Side-chain substitutions in an antibody Fv modelled against a stage 0 sporulation protein A homolog

The target, a stage 0 sporulation protein A homolog from Eubacteriales (possibly a single domain of it), has the sequence: MKRILIVDDSPDFLDALSYILKKHYEVTTAGGVAEAKAGLLTSAFDVICSDYYMADGTGLDLLEFCKQEKISVSFILMSATWEQHIVIEAKLYGAVFVEKTDSDLLSVIRENAD

The starting Fv has the sequence: VH: QVQLVQSGAEVKKPGASVKVSCKASGYHFIMDNMHWVRQAPGQGLEWMGYIKALDGHAEYNQKFKDRVTMTRDTSTSTVYMELSSLRSEDTAVYYCARENVLEPEEYYWGQGTLVTVSS VL: DVVMTQSPLSLPVTLGQPASISCRSSQSLVKRFGKNELHWFQQRPGQSPRRLIYKASNRDSGVPDRFSGSGSGTDFTLKISRVEAEDVGVYYCSQSLKKPYTFGGGTKVEIK

A model of the two together, with the target as the first chain:
Amino acid sequence: MKRILIVDDSPDFLDALSYILKKHYEVTTAGGVAEAKAGLLTSAFDVICSDYYMADGTGLDLLEFCKQEKISVSFILMSATWEQHIVIEAKLYGAVFVEKTDSDLLSVIRENAD
Amino acid sequence: QVQLVQSGAEVKKPGASVKVSCKASGYHFIMDNMHWVRQAPGQGLEWMGYIKALDGHAEYNQKFKDRVTMTRDTSTSTVYMELSSLRSEDTAVYYCARENVLEPEEYYWGQGTLVTVSS
Amino acid sequence: DVVMTQSPLSLPVTLGQPASISCRSSQSLVKRFGKNELHWFQQRPGQSPRRLIYKASNRDSGVPDRFSGSGSGTDFTLKISRVEAEDVGVYYCSQSLKKPYTFGGGTKVEIK
């Protein structure tokens, strides 16, 4: 069973997305950058779905952490809104970008978990 | 069954404002995109904009941007559309429509709210 | 704005016969994974609209299999394989690729 880490500082978003994904995946949630880093150091994941803006940092910080620590994982960077700099940053680091309210959200996650 | 229940019909004078509510039944309201679409008598459908339940961010059809405001209340699973500076051509049925990102095969419409603008 | 053009505007049909509605967009609706941001709605007389098809070819929950959508890019078709009395109404295509989202002008289906 593929393992997915969802990172977002919104508990309601974490609950909603994990509820759907748990039907087919092993899901772990983290409420921010620090918690996600700790989880990445203690467990292996196939996919990370991370929000961009969080209270204690950004999804880019997590991307850079994964590169720095040589953690091999498919990285999906999410944002509530489309912003050109986020899209460019995601592409530069080999991550996939998706808006959190995009009708393709689940499809993006599934395509990257395969 | 998921339902969207809208506030009742309104009669307004030109220059007034109207605020229409739309209450959603169901869990995961936070992932809803709530659209507002209007239909003038005998006419087709016109998209006014949507509001994201997630963060309250709204995007409006440029045609209405200076006159429309959308808000939401997550504690009651309700969205609101306020249209100001009403004109007779704003007479229409106003629909809310639910798109939930986590349920792509489900799309629901409210029953519609008739707003009549007359002097 | 993306212009959505439907044809025909009026479609008289015979019960039990097939029906076909065309929708053309002024620009390509292709998005991620080759999917098209084109949707079909039905509005029965006196009722709210109902989505039938999303992303060109996917039926919504509870939509009968006599409804099918096809097409890609700028040209799309809604087909009803065997028209039933309950299929009377106005059908709209819509796009959700570019804001503002837009609808076609509608196709009125009636039994002759």

The site comprises a helical face bearing F13, A16, L17 and I20, a loop running from K100 to S103, and a following helix bearing D104, L106 and V108. The binder's heavy chain (HC) covers the first helix and the loop, while its light chain (LC) gathers around the acidic D102 and D104. Residues without an HC or LC label belong to the target, and numbering is sequential along each chain. All structures and binding effects are computed, not measured. Each mutant is built on and compared with the reference, the best design up to that point.

For HC L102Q with LC F33S, the predicted effect on binding is strongly unfavorable. In the reference, HC L102 rests against A16, L17, I20 and L106, and LC F33 lies across S107, V108 and E111. The mutant cannot be placed reliably on the target. Both substitutions trade a hydrophobic side chain for a polar one, and either could be responsible.

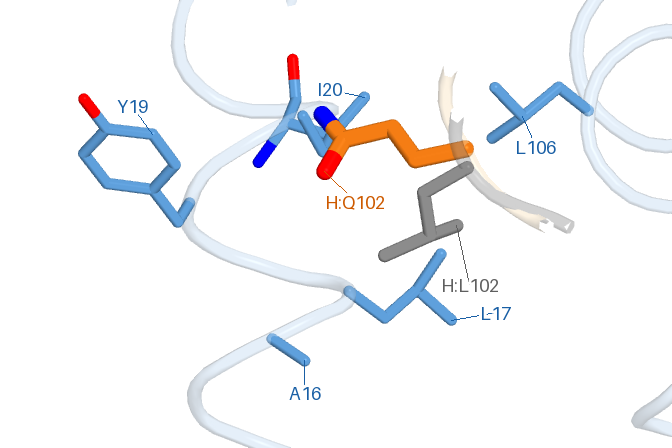
HC L102Q is laid onto the earlier design's pose near A16, L17, Y19, I20 and L106, with the old side chain gray, the new one orange and target residues blue. Here and below, any dashes link polar atoms that lie close in one sampled model; a bond that most other predictions lack is treated as absent in the text.

According to the structural model, HC L102P alone sharply decreases binding, and again no dependable complex emerges. Proline probably cannot reach into the hydrophobic patch as leucine does, and it may also distort CDR-H3.

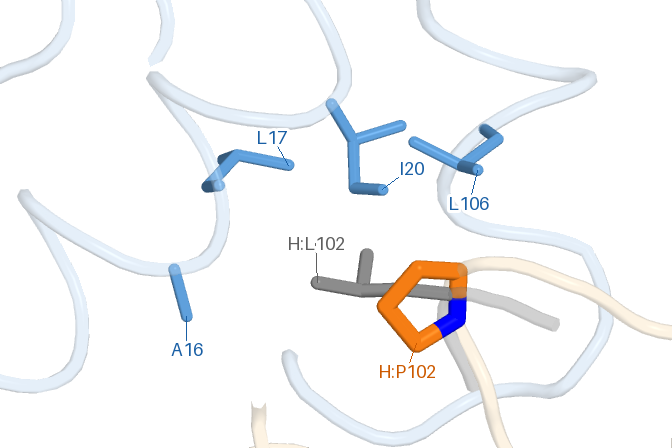
HC L102P is shown with A16, L17, I20 and L106.

In this model, HC Y27W with HC K52Y appears to leave the binder better at binding the target. HC K52 forms a salt bridge with E99 and a hydrogen bond to the A80 backbone, whereas the tyrosine keeps only the contact with T101. HC W27 loses its predecessor's contact with Y19, and the binder also gives up contacts with K100 and D102. These losses do not explain the gain, which cannot be assigned to either substitution. The mutant becomes the reference.

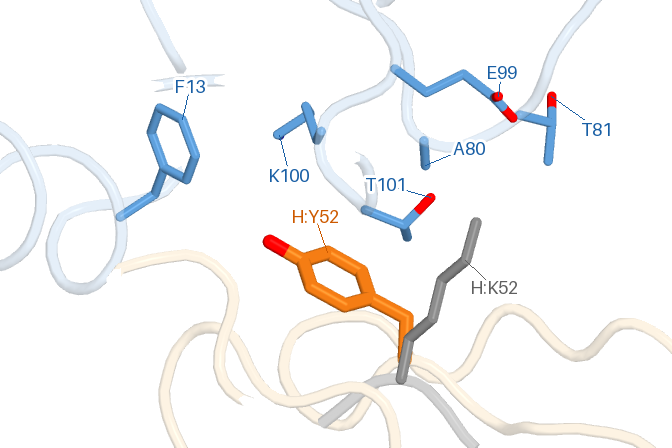
HC K52Y is shown with F13, A80, T81, E99, K100 and T101.

With HC Y52E and HC E99N in place, the binder is expected to bind about as well as before. The glutamate stays against T101 and adds a hydrogen bond to it, while HC position 99 only grazes S103 in either form. Contacts with Y19, A16 and K100 appear as others with F13, T81 and F97 disappear, so gains and losses may cancel. The reference is unchanged.

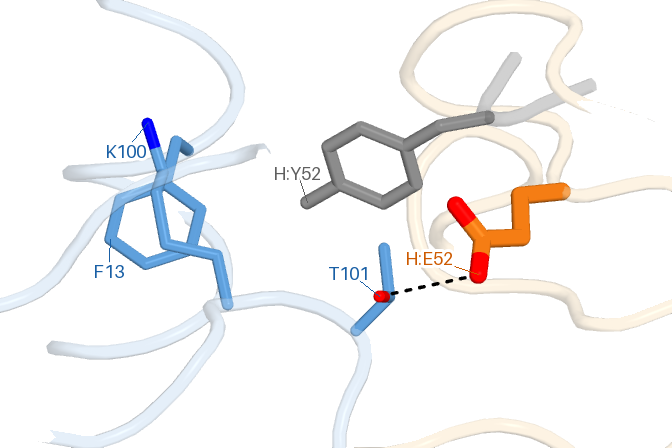
HC Y52E is shown with F13, K100 and T101.

Predicted binding with LC R32M worsens greatly. In the reference, the arginine forms a salt bridge with D102 and a hydrogen bond to the F97 backbone, and lies against V98 and V108. Methionine retains only V108, and the neighboring LC F33 loses S107. A long nonpolar chain seems a poor replacement for a charged hydrogen-bond donor beside this acidic surface.

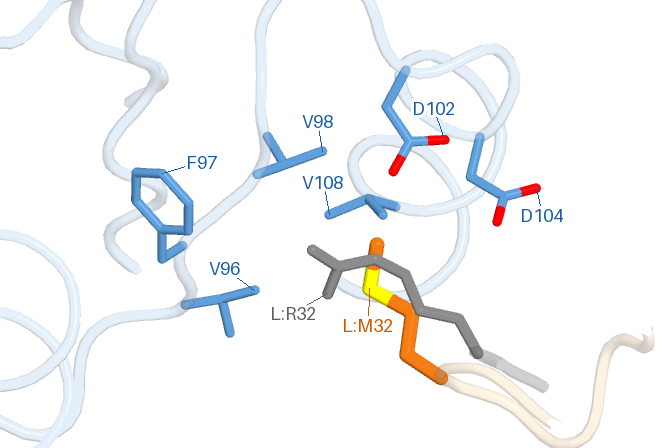
LC R32M is shown with V96, F97, V98, D102, D104 and V108.

Relative to the reference, HC M31Y with LC F33N is predicted to bind far worse. HC M31 normally contacts F13, and LC F33 covers the helix around V108, but the mutant has no trustworthy placement. Tyrosine may crowd F13, or asparagine may offer the helix too little nonpolar surface; the pair does not distinguish these possibilities.

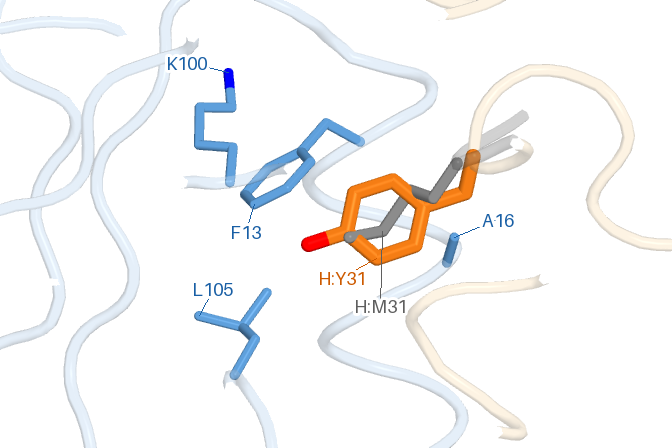
HC M31Y is shown with F13, A16, K100 and L105.

The computed effect of HC Y50V with HC L54P is unfavorable. HC Y50 skims T101 and HC L54 leans on F13, and neither shorter replacement keeps a stable contact. Loss of hydrophobic cover on F13 is a plausible cause, as is proline's constraint on the CDR-H2 backbone.

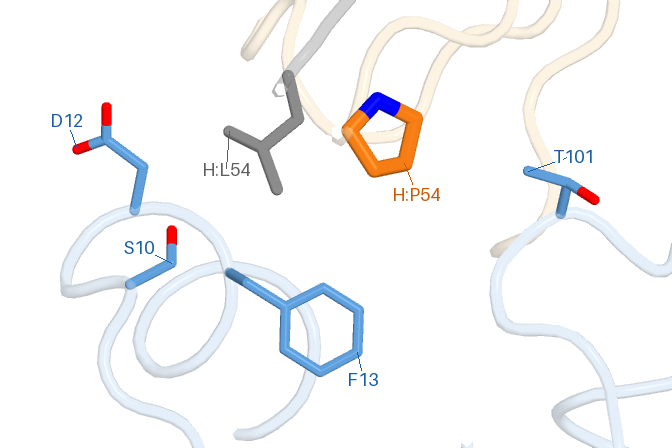
HC L54P is shown with S10, D12, F13 and T101.

The structural model indicates that HC Y52Q with LC K31H decreases binding. Like the earlier glutamate, glutamine touches and hydrogen-bonds to T101. The histidine, shorter than lysine and mostly uncharged, loses the salt bridge with D102. Nearby, LC R32 releases F97 and V108 and LC F33 releases S107. The weakened light-chain interface may outweigh new contacts of HC W27 and HC H28 with the first helix.

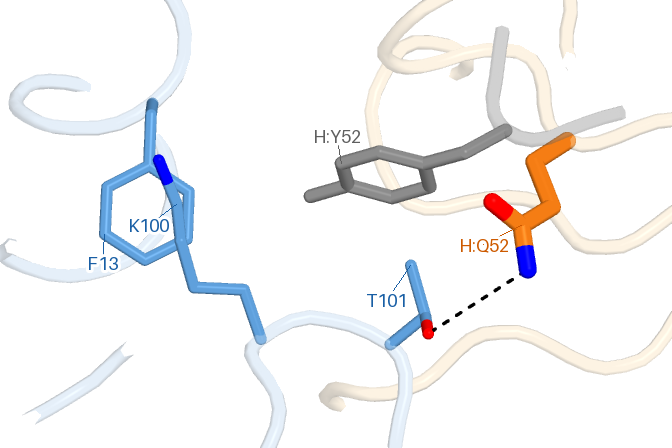
HC Y52Q is shown with F13, K100 and T101.

As modelled, HC Y50R with LC R32H leaves the binder worse at binding the target. HC R50 drops the marginal contact with T101, and LC H32 keeps none of the arginine's contacts with F97, V98, D102 or V108. LC F33 again loses S107. This agrees with a need for arginine at LC position 32, although the contacts do not explain why the decline is smaller than with methionine.

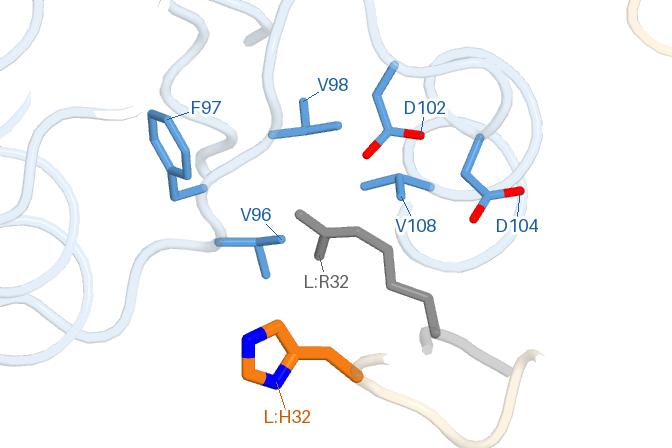
LC R32H is shown with V96, F97, V98, D102, D104 and V108.

With HC P104L and LC K55Q, the modelled binder plausibly binds better. The leucine reaches S103, where proline has no lasting contact. The glutamine preserves the lysine's hydrogen bond to S103 but gives up its salt bridge with D104. HC Y50 now lies against T101 and hydrogen-bonds to it, and HC V101 regains D102. A closer fit along the target loop may more than repay the lost charge pair, though neither substitution is tested alone. This mutant becomes the reference.

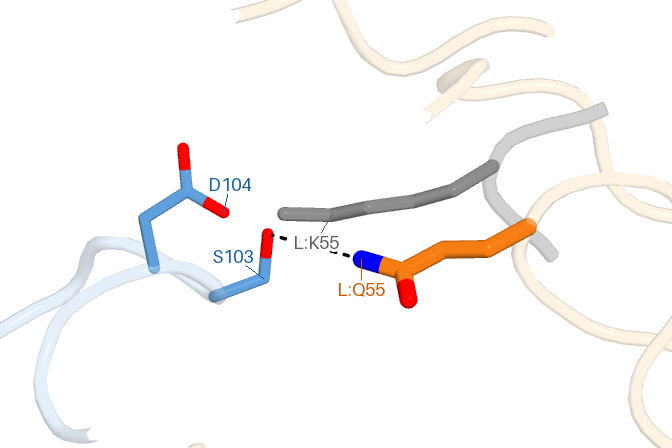
LC K55Q is shown with S103 and D104.

Computed binding with HC V101Y and LC R32K worsens drastically, and the complex can no longer be modelled with confidence. In the reference, HC V101 nestles among T101, D102, S103 and L105, and LC R32 now pairs with both D102 and D104. Tyrosine may be too bulky for the valine's space, while lysine keeps the charge but lacks arginine's broad hydrogen-bonding group. Their contributions cannot be separated.

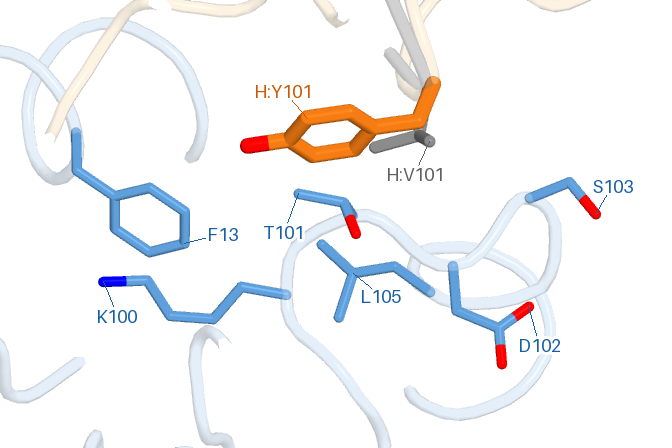
HC V101Y is shown with F13, K100, T101, D102, S103 and L105.

Compared with the reference, HC V101S with HC L104I is predicted to bind worse. Isoleucine maintains the contact with S103. Serine gains a hydrogen bond to the K100 backbone and still touches T101 and L105, but loses D102 and S103. Both HC N33 and HC Y50 lose their hydrogen bonds to T101, suggesting a looser seating of the target loop.

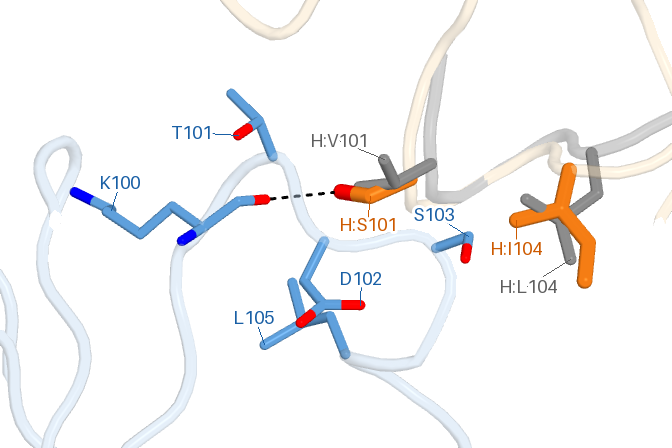
HC V101S and HC L104I are shown with K100, T101, D102, S103 and L105.

For HC H57K with LC F33Y, the predicted effect is neutral. Lysine contacts T81 just as histidine does, and tyrosine keeps S107, V108 and E111, losing only the phenylalanine's contact with D104. Retaining the aromatic ring probably preserves the cover over this helix. The reference stands.

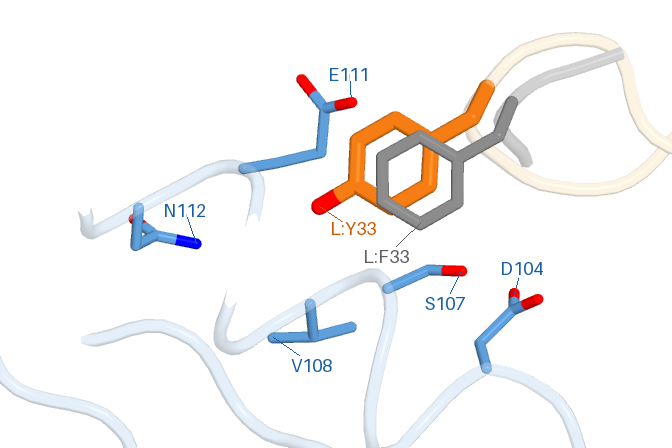
LC F33Y is shown with D104, S107, V108, E111 and N112.

According to the model, HC V101T with LC K99R reduces binding. LC position 99 makes only a glancing contact with the target's E99, before and after. Threonine resembles valine in shape, but with a hydroxyl replacing one methyl group it loses L105, and LC R32 loses its salt bridge with D102. Together with the serine and tyrosine mutants, this suggests that HC position 101 suits a compact, nonpolar residue, although each carries a second substitution.

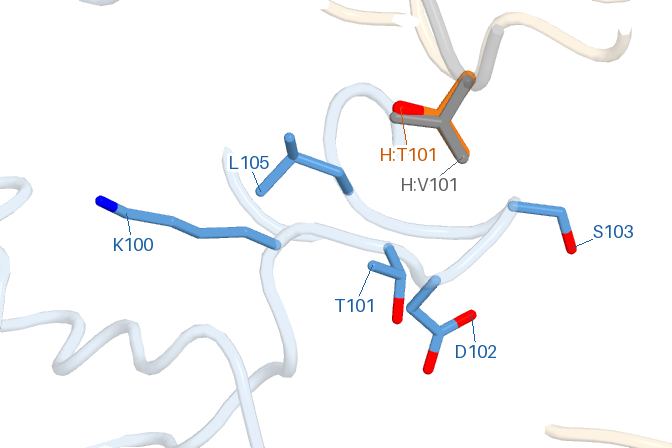
HC V101T is shown with K100, T101, D102, S103 and L105.

In this model, HC Y52F appears to improve binding. Phenylalanine retains the contacts that tyrosine makes in the current reference, with A80, K100 and T101, while HC V101 loses D102 and S103. The contacts therefore do not account for the gain, though removing the hydroxyl may avoid the cost of burying a polar group. The mutant becomes the reference.

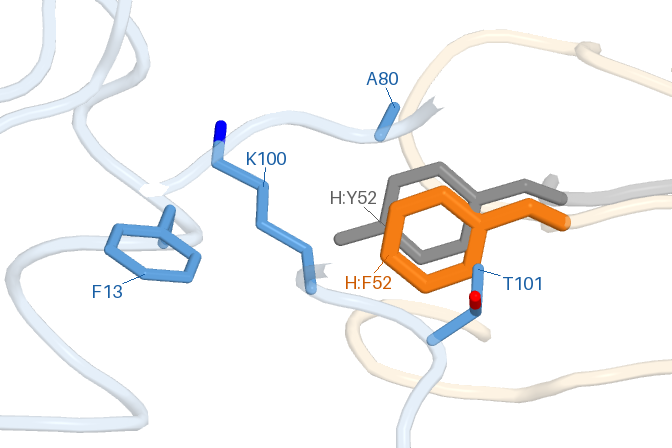
HC Y52F is shown with F13, A80, K100 and T101.

The best design overall carries HC Y27W, HC K52F, HC P104L and LC K55Q. It has a confidently modelled interface and is predicted to bind far better than the starting Fv. Its sequence is: VH: QVQLVQSGAEVKKPGASVKVSCKASGWHFIMDNMHWVRQAPGQGLEWMGYIFALDGHAEYNQKFKDRVTMTRDTSTSTVYMELSSLRSEDTAVYYCARENVLELEEYYWGQGTLVTVSS VL: DVVMTQSPLSLPVTLGQPASISCRSSQSLVKRFGKNELHWFQQRPGQSPRRLIYQASNRDSGVPDRFSGSGSGTDFTLKISRVEAEDVGVYYCSQSLKKPYTFGGGTKVEIK

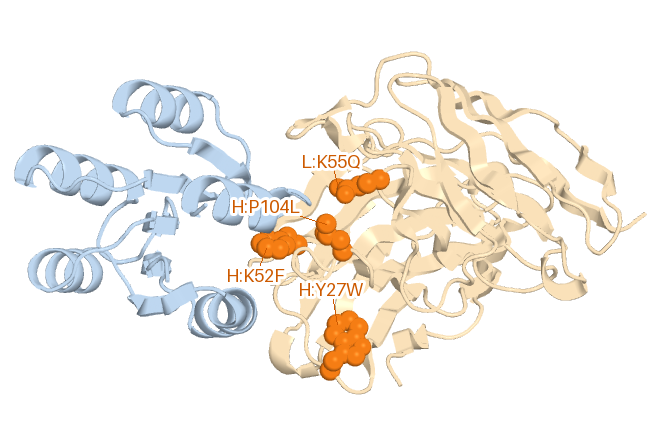
The whole final complex is shown with the target pale blue, the binder pale orange and the side chains that differ from the start as orange spheres.

The predictions favor a binder that meets this target with nonpolar heavy-chain residues and basic light-chain residues. Leucine at HC 102 fills the patch of A16, L17, I20 and L106, HC M31 and HC L54 cover F13, and a compact valine at HC 101 fits against T101 and L105. Beside T101, phenylalanine is preferred to tyrosine at HC 52, although glutamate is tolerated in one pairing, and HC N33 hydrogen-bonds to the target backbone. HC L104 and LC Q55, favored as a pair, converge on S103. Around D102 and D104, the models favor arginine at LC 32 and probably lysine at LC 31, with an aromatic ring at LC 33 over V108. Not every salt bridge appears necessary, since those from HC 52 and LC 55 are lost in improved designs. The predictions argue most directly against proline at HC 102 and methionine at LC 32. On the weaker evidence of paired substitutions, they also disfavor small polar residues at LC 33, polar or bulky residues at HC 101, and proline at HC 54.